# Designing a minibinder for a DUF1798 family protein

The surface covered by this 72-residue minibinder runs across helices and neighbouring loops, mixing aromatic and aliphatic side chains with charged ones. It belongs to the target, a DUF1798 family protein from Piscibacillus halophilus, possibly just one domain of it.

Target sequence: MRLTEEIKNRDLEEMHHRYFYERKFDRKNYDDFNLMKQEATPVFEKIEKWEEEANTHVHKLPIFPNQIKNTKDNIEIMILHSYFNDVRKKRFVELYQSVQYNLNLILDQ

Starting binder: PSESSQIRIFIKIARLFFFLPPEQGADEDEAEEELEEFEAILKTIEEAAKKGADPEELDKVVGKVIVAEASD

Predicted complex (target, then binder):
């Protein structure tokens, strides 16, 4: 699945970099919200397409349908946390590792 | 992306932005009041979208909410 590889190698790594190394966006600043929305919209679209494709092939994958949903939910949560840096590092890393683990299960087919 | 796809994604982002609880626990009573307020905001956004509001009009609704919350 090409989208799985893109999400793992580009989008997930961008979220990780943003959380640790880029400025923290302010939830009370509309310009920050608008910039986040503008940048994140295509990533949300990609994740929707990824979820549809993964569900279409789920019977051939070494994962359960709830793992697909949980991975999608975790990625969407990570996008927001990567901009606003509003969770502790341990929690962000746990989300990152959970997402990476599930994406690797799909890619190792 | 189509305008309807953009509106659906906008609503999802807004829902996450307003309803994603902070990791630090808030007072349960405060969280319940904020949830009601945010549900009303989302209903307003969805109703505007039904009337054919474009993404720029929806941005103004969210902007007004953010500014109002910043002033409090």
């Amino acid at each position: 699945m090409r989208l799985t590889e893109e999400i793992k190698n580009r989008d997930l790594e961008e979220m990780h970099h943003r959380y640790f190394y880029e400025r923290k966006f302010d939830r009370k600043n509309y310009d920050d919200f608008n910039l986040m929305k503008q940048e994140a919209t295509p990533v949300f679209e990609k994740i929707e397409k990824w979820e549809e494709e993964a569900n279409t092939h789920v019977h051939k994958l070494p994962i359960f349908p709830n793992q697909i949903k949980n991975t999608k939910d975790n990625i969407e949560i990570m996008i927001l946390h990567s901009y606003f840096n509003d969770v502790r590092k341990k929690r962000f890393v746990e989300l990152y590792q959970s997402v990476q683990y599930n994406l690797n299960l799909i890619l190792d087919q | 992306p189509s305008e309807s796809s953009q509106i659906r994604i906008f609503i999802k982002i807004a829902r996450l932005f307003f309803f994603l609880p902070p990791e630090q626990g808030a007072d349960e009573d405060e969280a319940e009041e904020e949830l009601e307020e945010f549900e009303a905001i989302l209903k307003t956004i969805e109703e505007a979208a039904k009337k054919g509001a474009d993404p720029e009009e929806l941005d103004k609704v969210v902007g007004k909410v953010i500014v109002a919350e910043a002033s409090d």

All structures and outcomes here are computed predictions, plausible but never verified by measurement. Each mutant is made from the current lead, the best design so far, and compared with it. Changed residues always belong to the binder, and the residues they touch belong to the target.

## Arg8 to Lys and Ile9 to Gly

Problem: In the binder's first helix, Arg8 forms a salt bridge with target Glu48, while Ile9 rests against Thr41, Phe44, Glu45 and Glu48. Is changing them to Lys and Gly favourable for binding?

Solution: No, it is predicted to be very unfavourable, and the lead stays. No reliable binding pose emerges. Glycine removes a side chain and tends to destabilise helices, but the shorter lysine could also contribute.

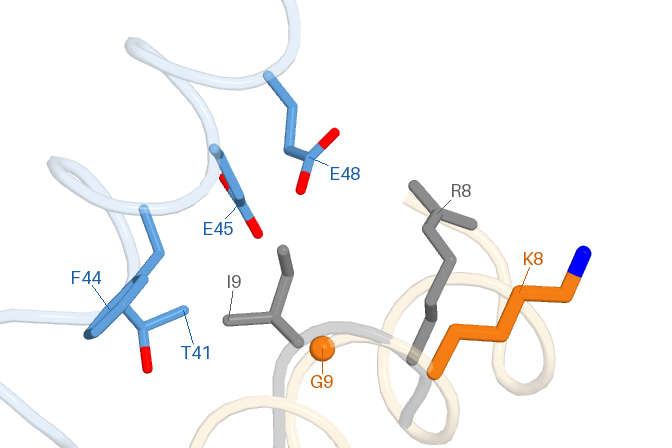
Arg8 to Lys and Ile9 to Gly near target Thr41, Phe44, Glu45 and Glu48, with old side chains gray, new ones orange and target residues blue. The close-ups each come from a single predicted structure, whose polar contacts are dashed; a bond that most other predictions lack is treated as absent in the text.

## Phe17 to Leu

Problem: Phe17, in the first helix, lies against target Arg27, Phe33 and Phe84, and its backbone hydrogen-bonds to Arg27. Is the Leu mutant a stronger binder or a weaker one?

Solution: A weaker one, by prediction, so it is set aside. The complex cannot be modelled with confidence. Leucine is hydrophobic, but this aromatic patch probably suits a broad, flat ring better.

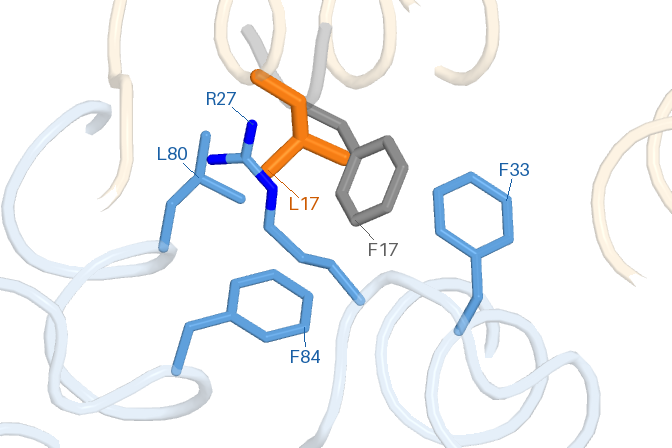
Phe17 to Leu beside target Arg27, Phe33, Leu80 and Phe84.

## Ile13 to Met and Lys60 to Gln

Problem: Ile13, in the first helix, contacts target Phe33, Met36, Lys37 and Phe44. Lys60, in the third, grazes Tyr30. Which way do Met13 and Gln60 shift affinity?

Solution: Neither way; predicted affinity is about unchanged, and the lead stays. Met13 meets Lys37, Thr41 and Phe44, while Gln60 has no lasting contact. A flexible hydrophobic chain can apparently find alternative packing here.

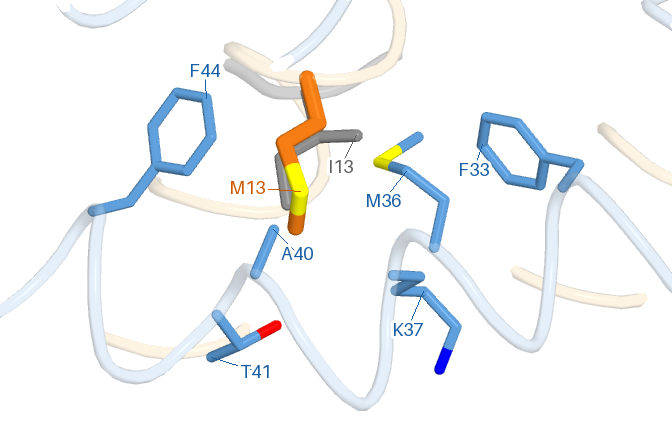
Ile13 to Met among target Phe33, Met36, Lys37, Thr41 and Phe44.

## Ile9 to Ala

Problem: Ile9 spans target Thr41, Phe44, Glu45 and Glu48. Is a colleague right that the Ala mutant binds more poorly?

Solution: No, predicted binding is comparable, though the change is not adopted. Ala9 touches only Thr41, and binder Lys12 loses its salt bridge to Glu48. However, binder Ser5 and Gln6 gain hydrogen bonds to Glu45, which may compensate. Unlike glycine, alanine also favours a helix.

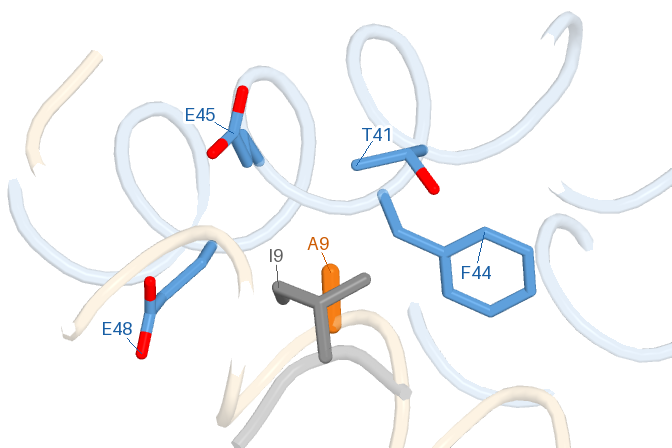
Ile9 to Ala facing target Thr41, Phe44, Glu45 and Glu48.

## Phe18 to Lys

Problem: Phe18, in the first helix, only brushes target Arg27. Would Lys here be favourable?

Solution: No, the prediction is unfavourable, with no dependable pose, and Phe18 stays. So light a contact hardly explains this. Lysine might repel Arg27, or the ring might support the binder's own fold.

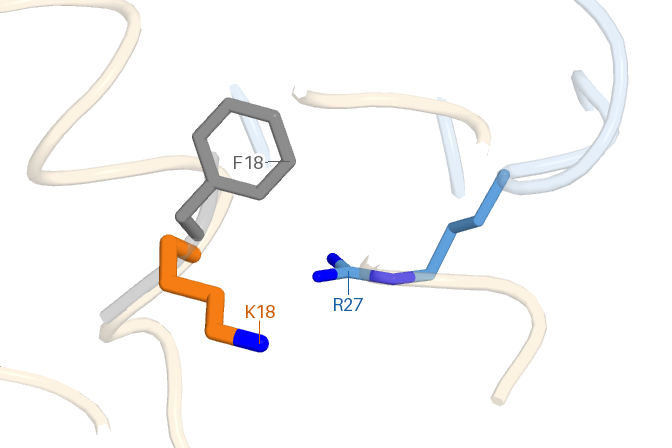
Phe18 to Lys near target Arg27.

## Pro55 to Leu

Problem: Pro55, in the third helix, has no persistent contact with the target. Does Leu make a stronger binder or a weaker one?

Solution: A much stronger one is predicted, and it becomes the current lead. Leu55 also stays clear of the target, yet packing shifts elsewhere: binder Ile13 trades Phe33 for Ala40 and Thr41, and binder Phe17 reaches Asp32. The effect is presumably indirect, perhaps because leucine steadies the helix or the binder's core.

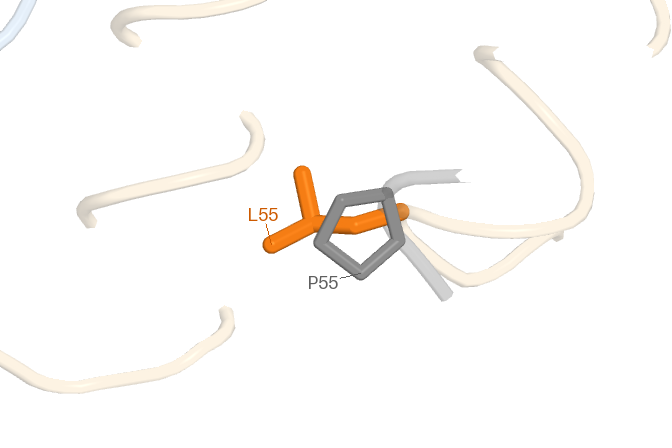
Pro55 to Leu, with no target residue close enough to be drawn.

## Phe17 to Tyr and Glu69 to Asp

Problem: Phe17 now touches target Arg27, Asp32, Phe33, Met36 and Phe84. Glu69, in the third helix, has no regular partner. In which direction do Tyr17 and Asp69 move affinity?

Solution: Downward; predicted affinity drops sharply, and both are discarded. Tyr17 adds a hydrogen bond to Arg27's backbone but loses Asp32 and Met36, while Asp69 grazes Lys28. The hydroxyl may fit poorly, or aspartate may weaken the helix; this mutant cannot separate the two.

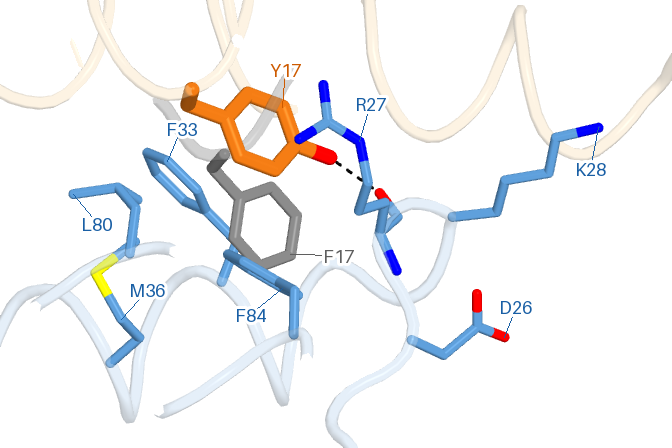
Phe17 to Tyr near target Arg27, Phe33, Met36 and Phe84.

## Pro21 to Asp and Gly63 to Asn

Problem: Pro21, in a loop, lightly touches target Arg27 and Asp86. Gly63, in the third helix, just reaches Tyr30. Is it true that the mutant with Asp21 and Asn63 binds more poorly?

Solution: No, it is predicted to bind more strongly, and both changes enter the current lead. Asn63 settles against Tyr30, while Asp21 keeps the same light contacts. Added packing on the tyrosine is a plausible reason, though neither change is tried alone.

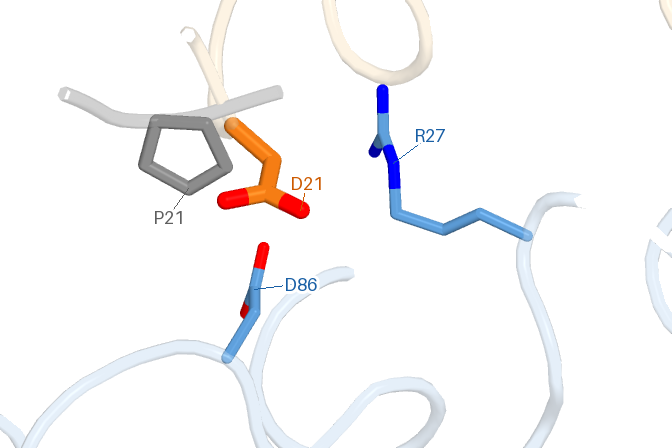
Pro21 to Asp beside target Arg27 and Asp86.

## Asp59 to Trp and Ile66 to Glu

Problem: In the third helix, Asp59 hydrogen-bonds to target Tyr30 and forms a salt bridge with Lys37. Ile66 covers Lys28, Asn29, Tyr30 and Phe33. Are Trp59 and Glu66 favourable?

Solution: No, they are predicted to be highly unfavourable, and the lead holds. Trp59 occupies the patch Ile66 covered, and Glu66 pairs with Arg27. The binder appears to shift, and the new contacts probably cannot replace the original polar and hydrophobic pairings.

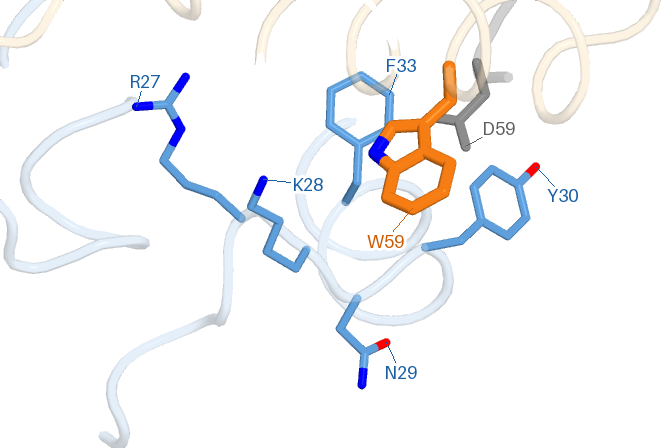
Asp59 to Trp near target Lys28, Asn29, Tyr30 and Phe33, with the old binder laid onto the new pose.

## Leu16 to Lys

Problem: Leu16, in the first helix, sits against target Phe44, Glu76 and Leu80. Is the Lys mutant stronger or weaker?

Solution: Weaker in the prediction, so the lead is unchanged. Lys16 still touches Glu76 and Leu80 and gains a salt bridge to Glu76, but it leaves Phe44, and binder Ile13 loses Phe33. In this design, the charge pair seemingly fails to repay the lost packing.

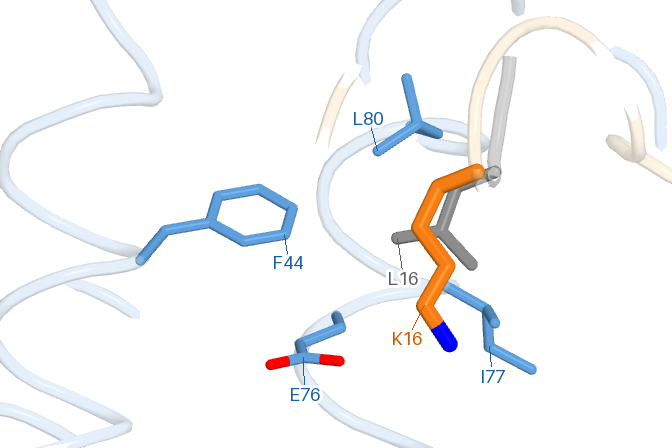
Leu16 to Lys near target Phe44, Glu76, Ile77 and Leu80.

## Glu69 to Gln and Ala70 to Arg

Problem: Late in the third helix, Glu69 skims target Lys28 and Ala70 nestles against it. Which way do Gln69 and Arg70 shift affinity?

Solution: Downward; affinity likely drops, and neither is kept. Gln69 still skims Lys28, while Arg70 only brushes Lys28 and Asn29. Removing a negative charge and adding a positive one beside a lysine may be the cost, along with looser packing.

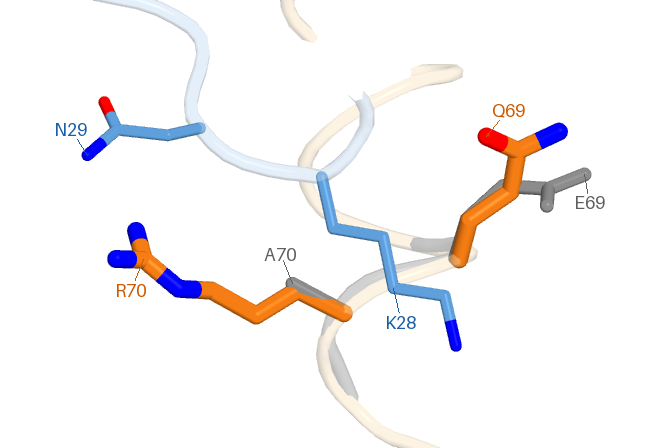
Glu69 to Gln and Ala70 to Arg beside target Lys28 and Asn29.

## Lys12 to Arg and Phe17 to Val

Problem: Lys12, in the first helix, lies on target Phe44 and forms salt bridges with Glu48 and Glu76, close to the like-charged Lys72. Phe17 meets Arg27, Phe33 and Phe84. Is a colleague right to expect poorer binding from Arg12 and Val17?

Solution: Yes, predicted binding is much poorer, and the lead stands. Arg12 keeps the bridge to Glu76 but loses Glu48. Val17 reaches the same partners with a smaller side chain, and binder Phe10 and Ile13 both lose Phe33. Either change could be responsible.

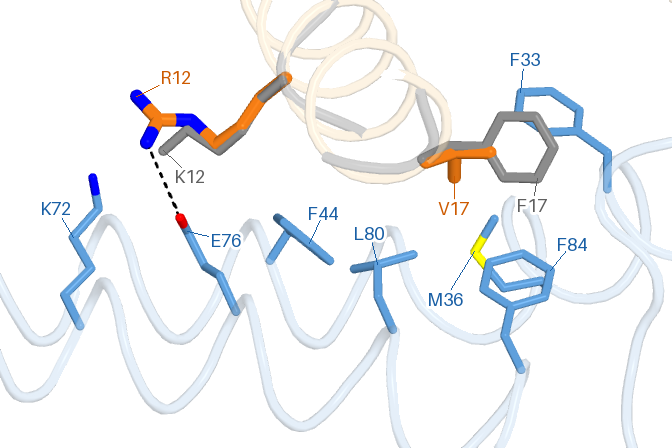
Lys12 to Arg and Phe17 to Val near target Phe33, Phe44, Lys72, Glu76 and Phe84.

## Leu16 to Arg and Asn63 to Thr

Problem: Leu16 contacts target Phe44, Glu76 and Leu80, and Asn63 leans on Tyr30. Would Arg16 and Thr63 be a favourable pair?

Solution: No, the pair is predicted to be unfavourable and is dropped. Arg16 keeps leucine's partners, adds Ile77 and forms salt bridges with Asp73 and Glu76. Thr63 retains Tyr30. These contacts do not readily explain the decline, although Arg16 does approach the positive Lys72.

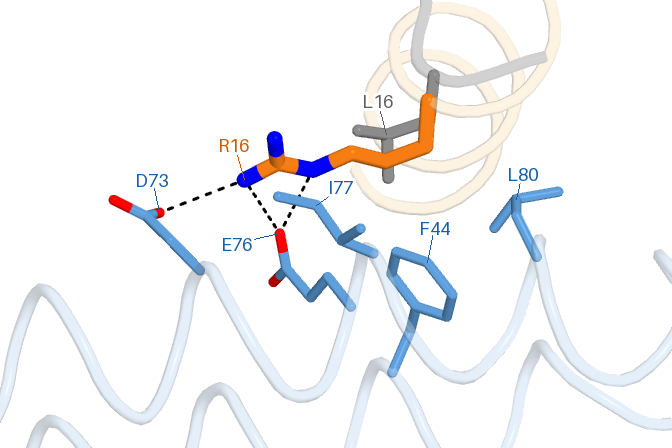
Leu16 to Arg among target Phe44, Asp73, Glu76, Ile77 and Leu80.

## Ile66 to Val

Problem: Ile66 lies across target Lys28, Asn29, Tyr30 and Phe33. Does Val, one carbon smaller, give a stronger binder or a weaker one?

Solution: A far weaker one is predicted, so Ile66 remains. Val66 keeps Lys28 and Tyr30 but misses Asn29 and Phe33. Binder Phe10 also loses Phe33, and binder Asp59 no longer packs against Tyr30. Isoleucine's extra reach probably helps seat this whole region.

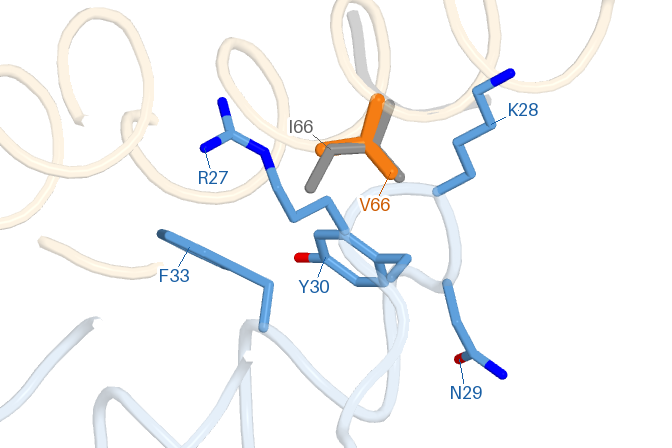
Ile66 to Val facing target Lys28, Asn29, Tyr30 and Phe33.

## Pro1 to Ser and Leu16 to Lys

Problem: Pro1, at the binder's N-terminus, touches target Glu45, and Leu16 rests on Phe44, Glu76 and Leu80. In which direction do Ser1 and Lys16 shift affinity?

Solution: Upward; affinity likely rises, and this mutant becomes the current lead. Ser1 makes no sustained contact, while Lys16 again touches Leu80 and forms a salt bridge with Glu76. Lys16 alone fared worse in the same lead, so Ser1 makes the difference, by itself or in combination. The contacts do not show why.

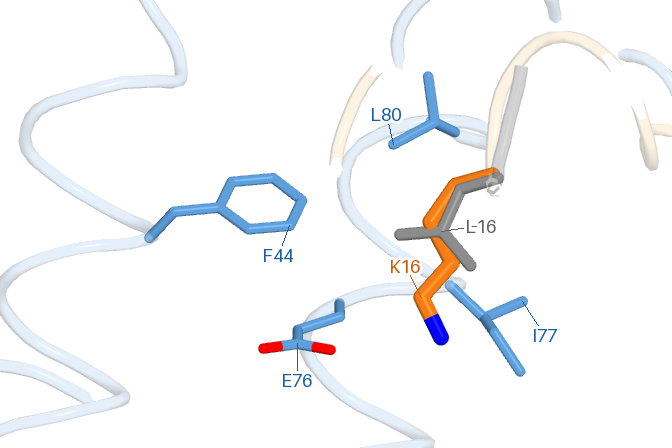
Leu16 to Lys beside target Phe44, Glu76, Ile77 and Leu80.

## Phe17 to Gln and Glu33 to Arg

Problem: Phe17 sits against target Arg27, Phe33 and Phe84, while the binder's Glu33, in its second helix, has no steady partner. Is it true that Gln17 and Arg33 give poorer binding?

Solution: Yes, far poorer by prediction, and neither is carried forward. Gln17 touches both target rings and hydrogen-bonds to Arg27's backbone, but binder Leu20 loses Arg27 and Phe84. A polar amide probably suits this patch badly, though Arg33, still without a partner, could act indirectly.

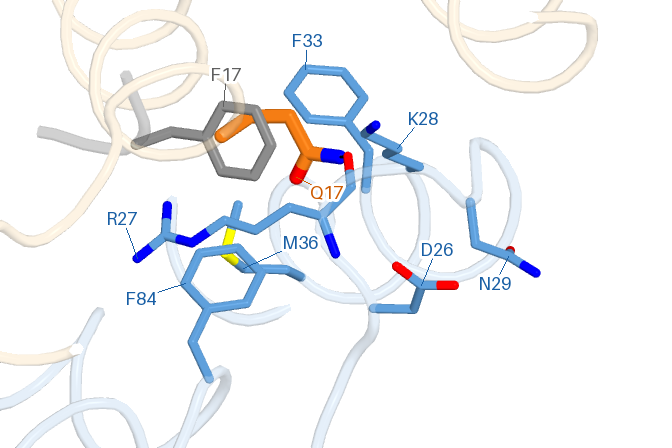
Phe17 to Gln near target Arg27, Phe33, Met36 and Phe84.

## Phe10 to Gln

Problem: Phe10, in the first helix, presses against target Phe33 and Lys37. Is Gln a favourable replacement?

Solution: No, it is predicted to be strongly unfavourable, and Phe10 stays. The mutant has no trustworthy pose. The ring likely supplies hydrophobic contact with Phe33 and the lysine's carbon chain that glutamine cannot match.

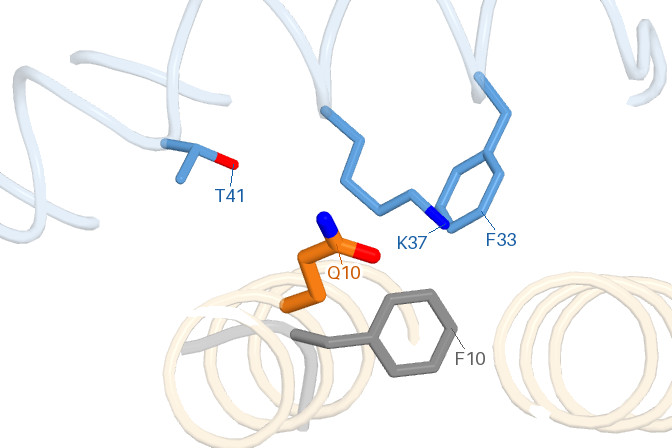
Phe10 to Gln near target Phe33, Lys37 and Thr41.

## What this target wants from a binder

The best design carries Pro1 to Ser, Leu16 to Lys, Pro21 to Asp, Pro55 to Leu and Gly63 to Asn. It is predicted to bind far better than the start, with a confidently modelled interface.

Final binder: SSESSQIRIFIKIARKFFFLDPEQGADEDEAEEELEEFEAILKTIEEAAKKGADLEELDKVVNKVIVAEASD

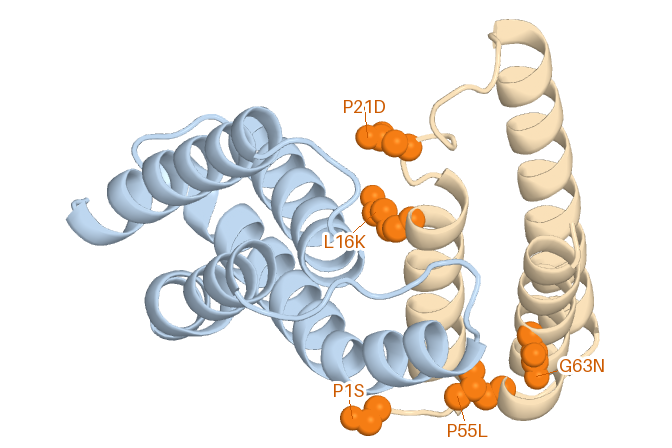
The final complex, with the target pale blue, the binder pale orange and the side chains that differ from the start as orange spheres.

The predictions favour a hydrophobic cluster around target Phe33: phenylalanine at binder positions 10 and 17, the latter also reaching Arg27 and Phe84, and isoleucine at 66. Single changes at each fare worse, as does replacing the neighbouring Phe18 with lysine. Positions 9 and 13 seem more forgiving, accepting alanine and methionine respectively.

Around this cluster, the favoured design matches charges. Binder Arg8, Lys12 and Lys16 face target Glu48 and Glu76, although Lys16 appears in an improved design only alongside Ser1. Binder Asp59 engages Tyr30 and Lys37, Asn63 rests on Tyr30, and the small Ala70 fits against Lys28. Away from the interface, leucine is strongly preferred to proline at 55.

The predictions argue against shrinking the central hydrophobic side chains or making them polar, and more tentatively against glycine in the first helix or added positive charge near target Arg27 and Lys28. A new salt bridge or hydrogen bond does not by itself make a better predicted binder.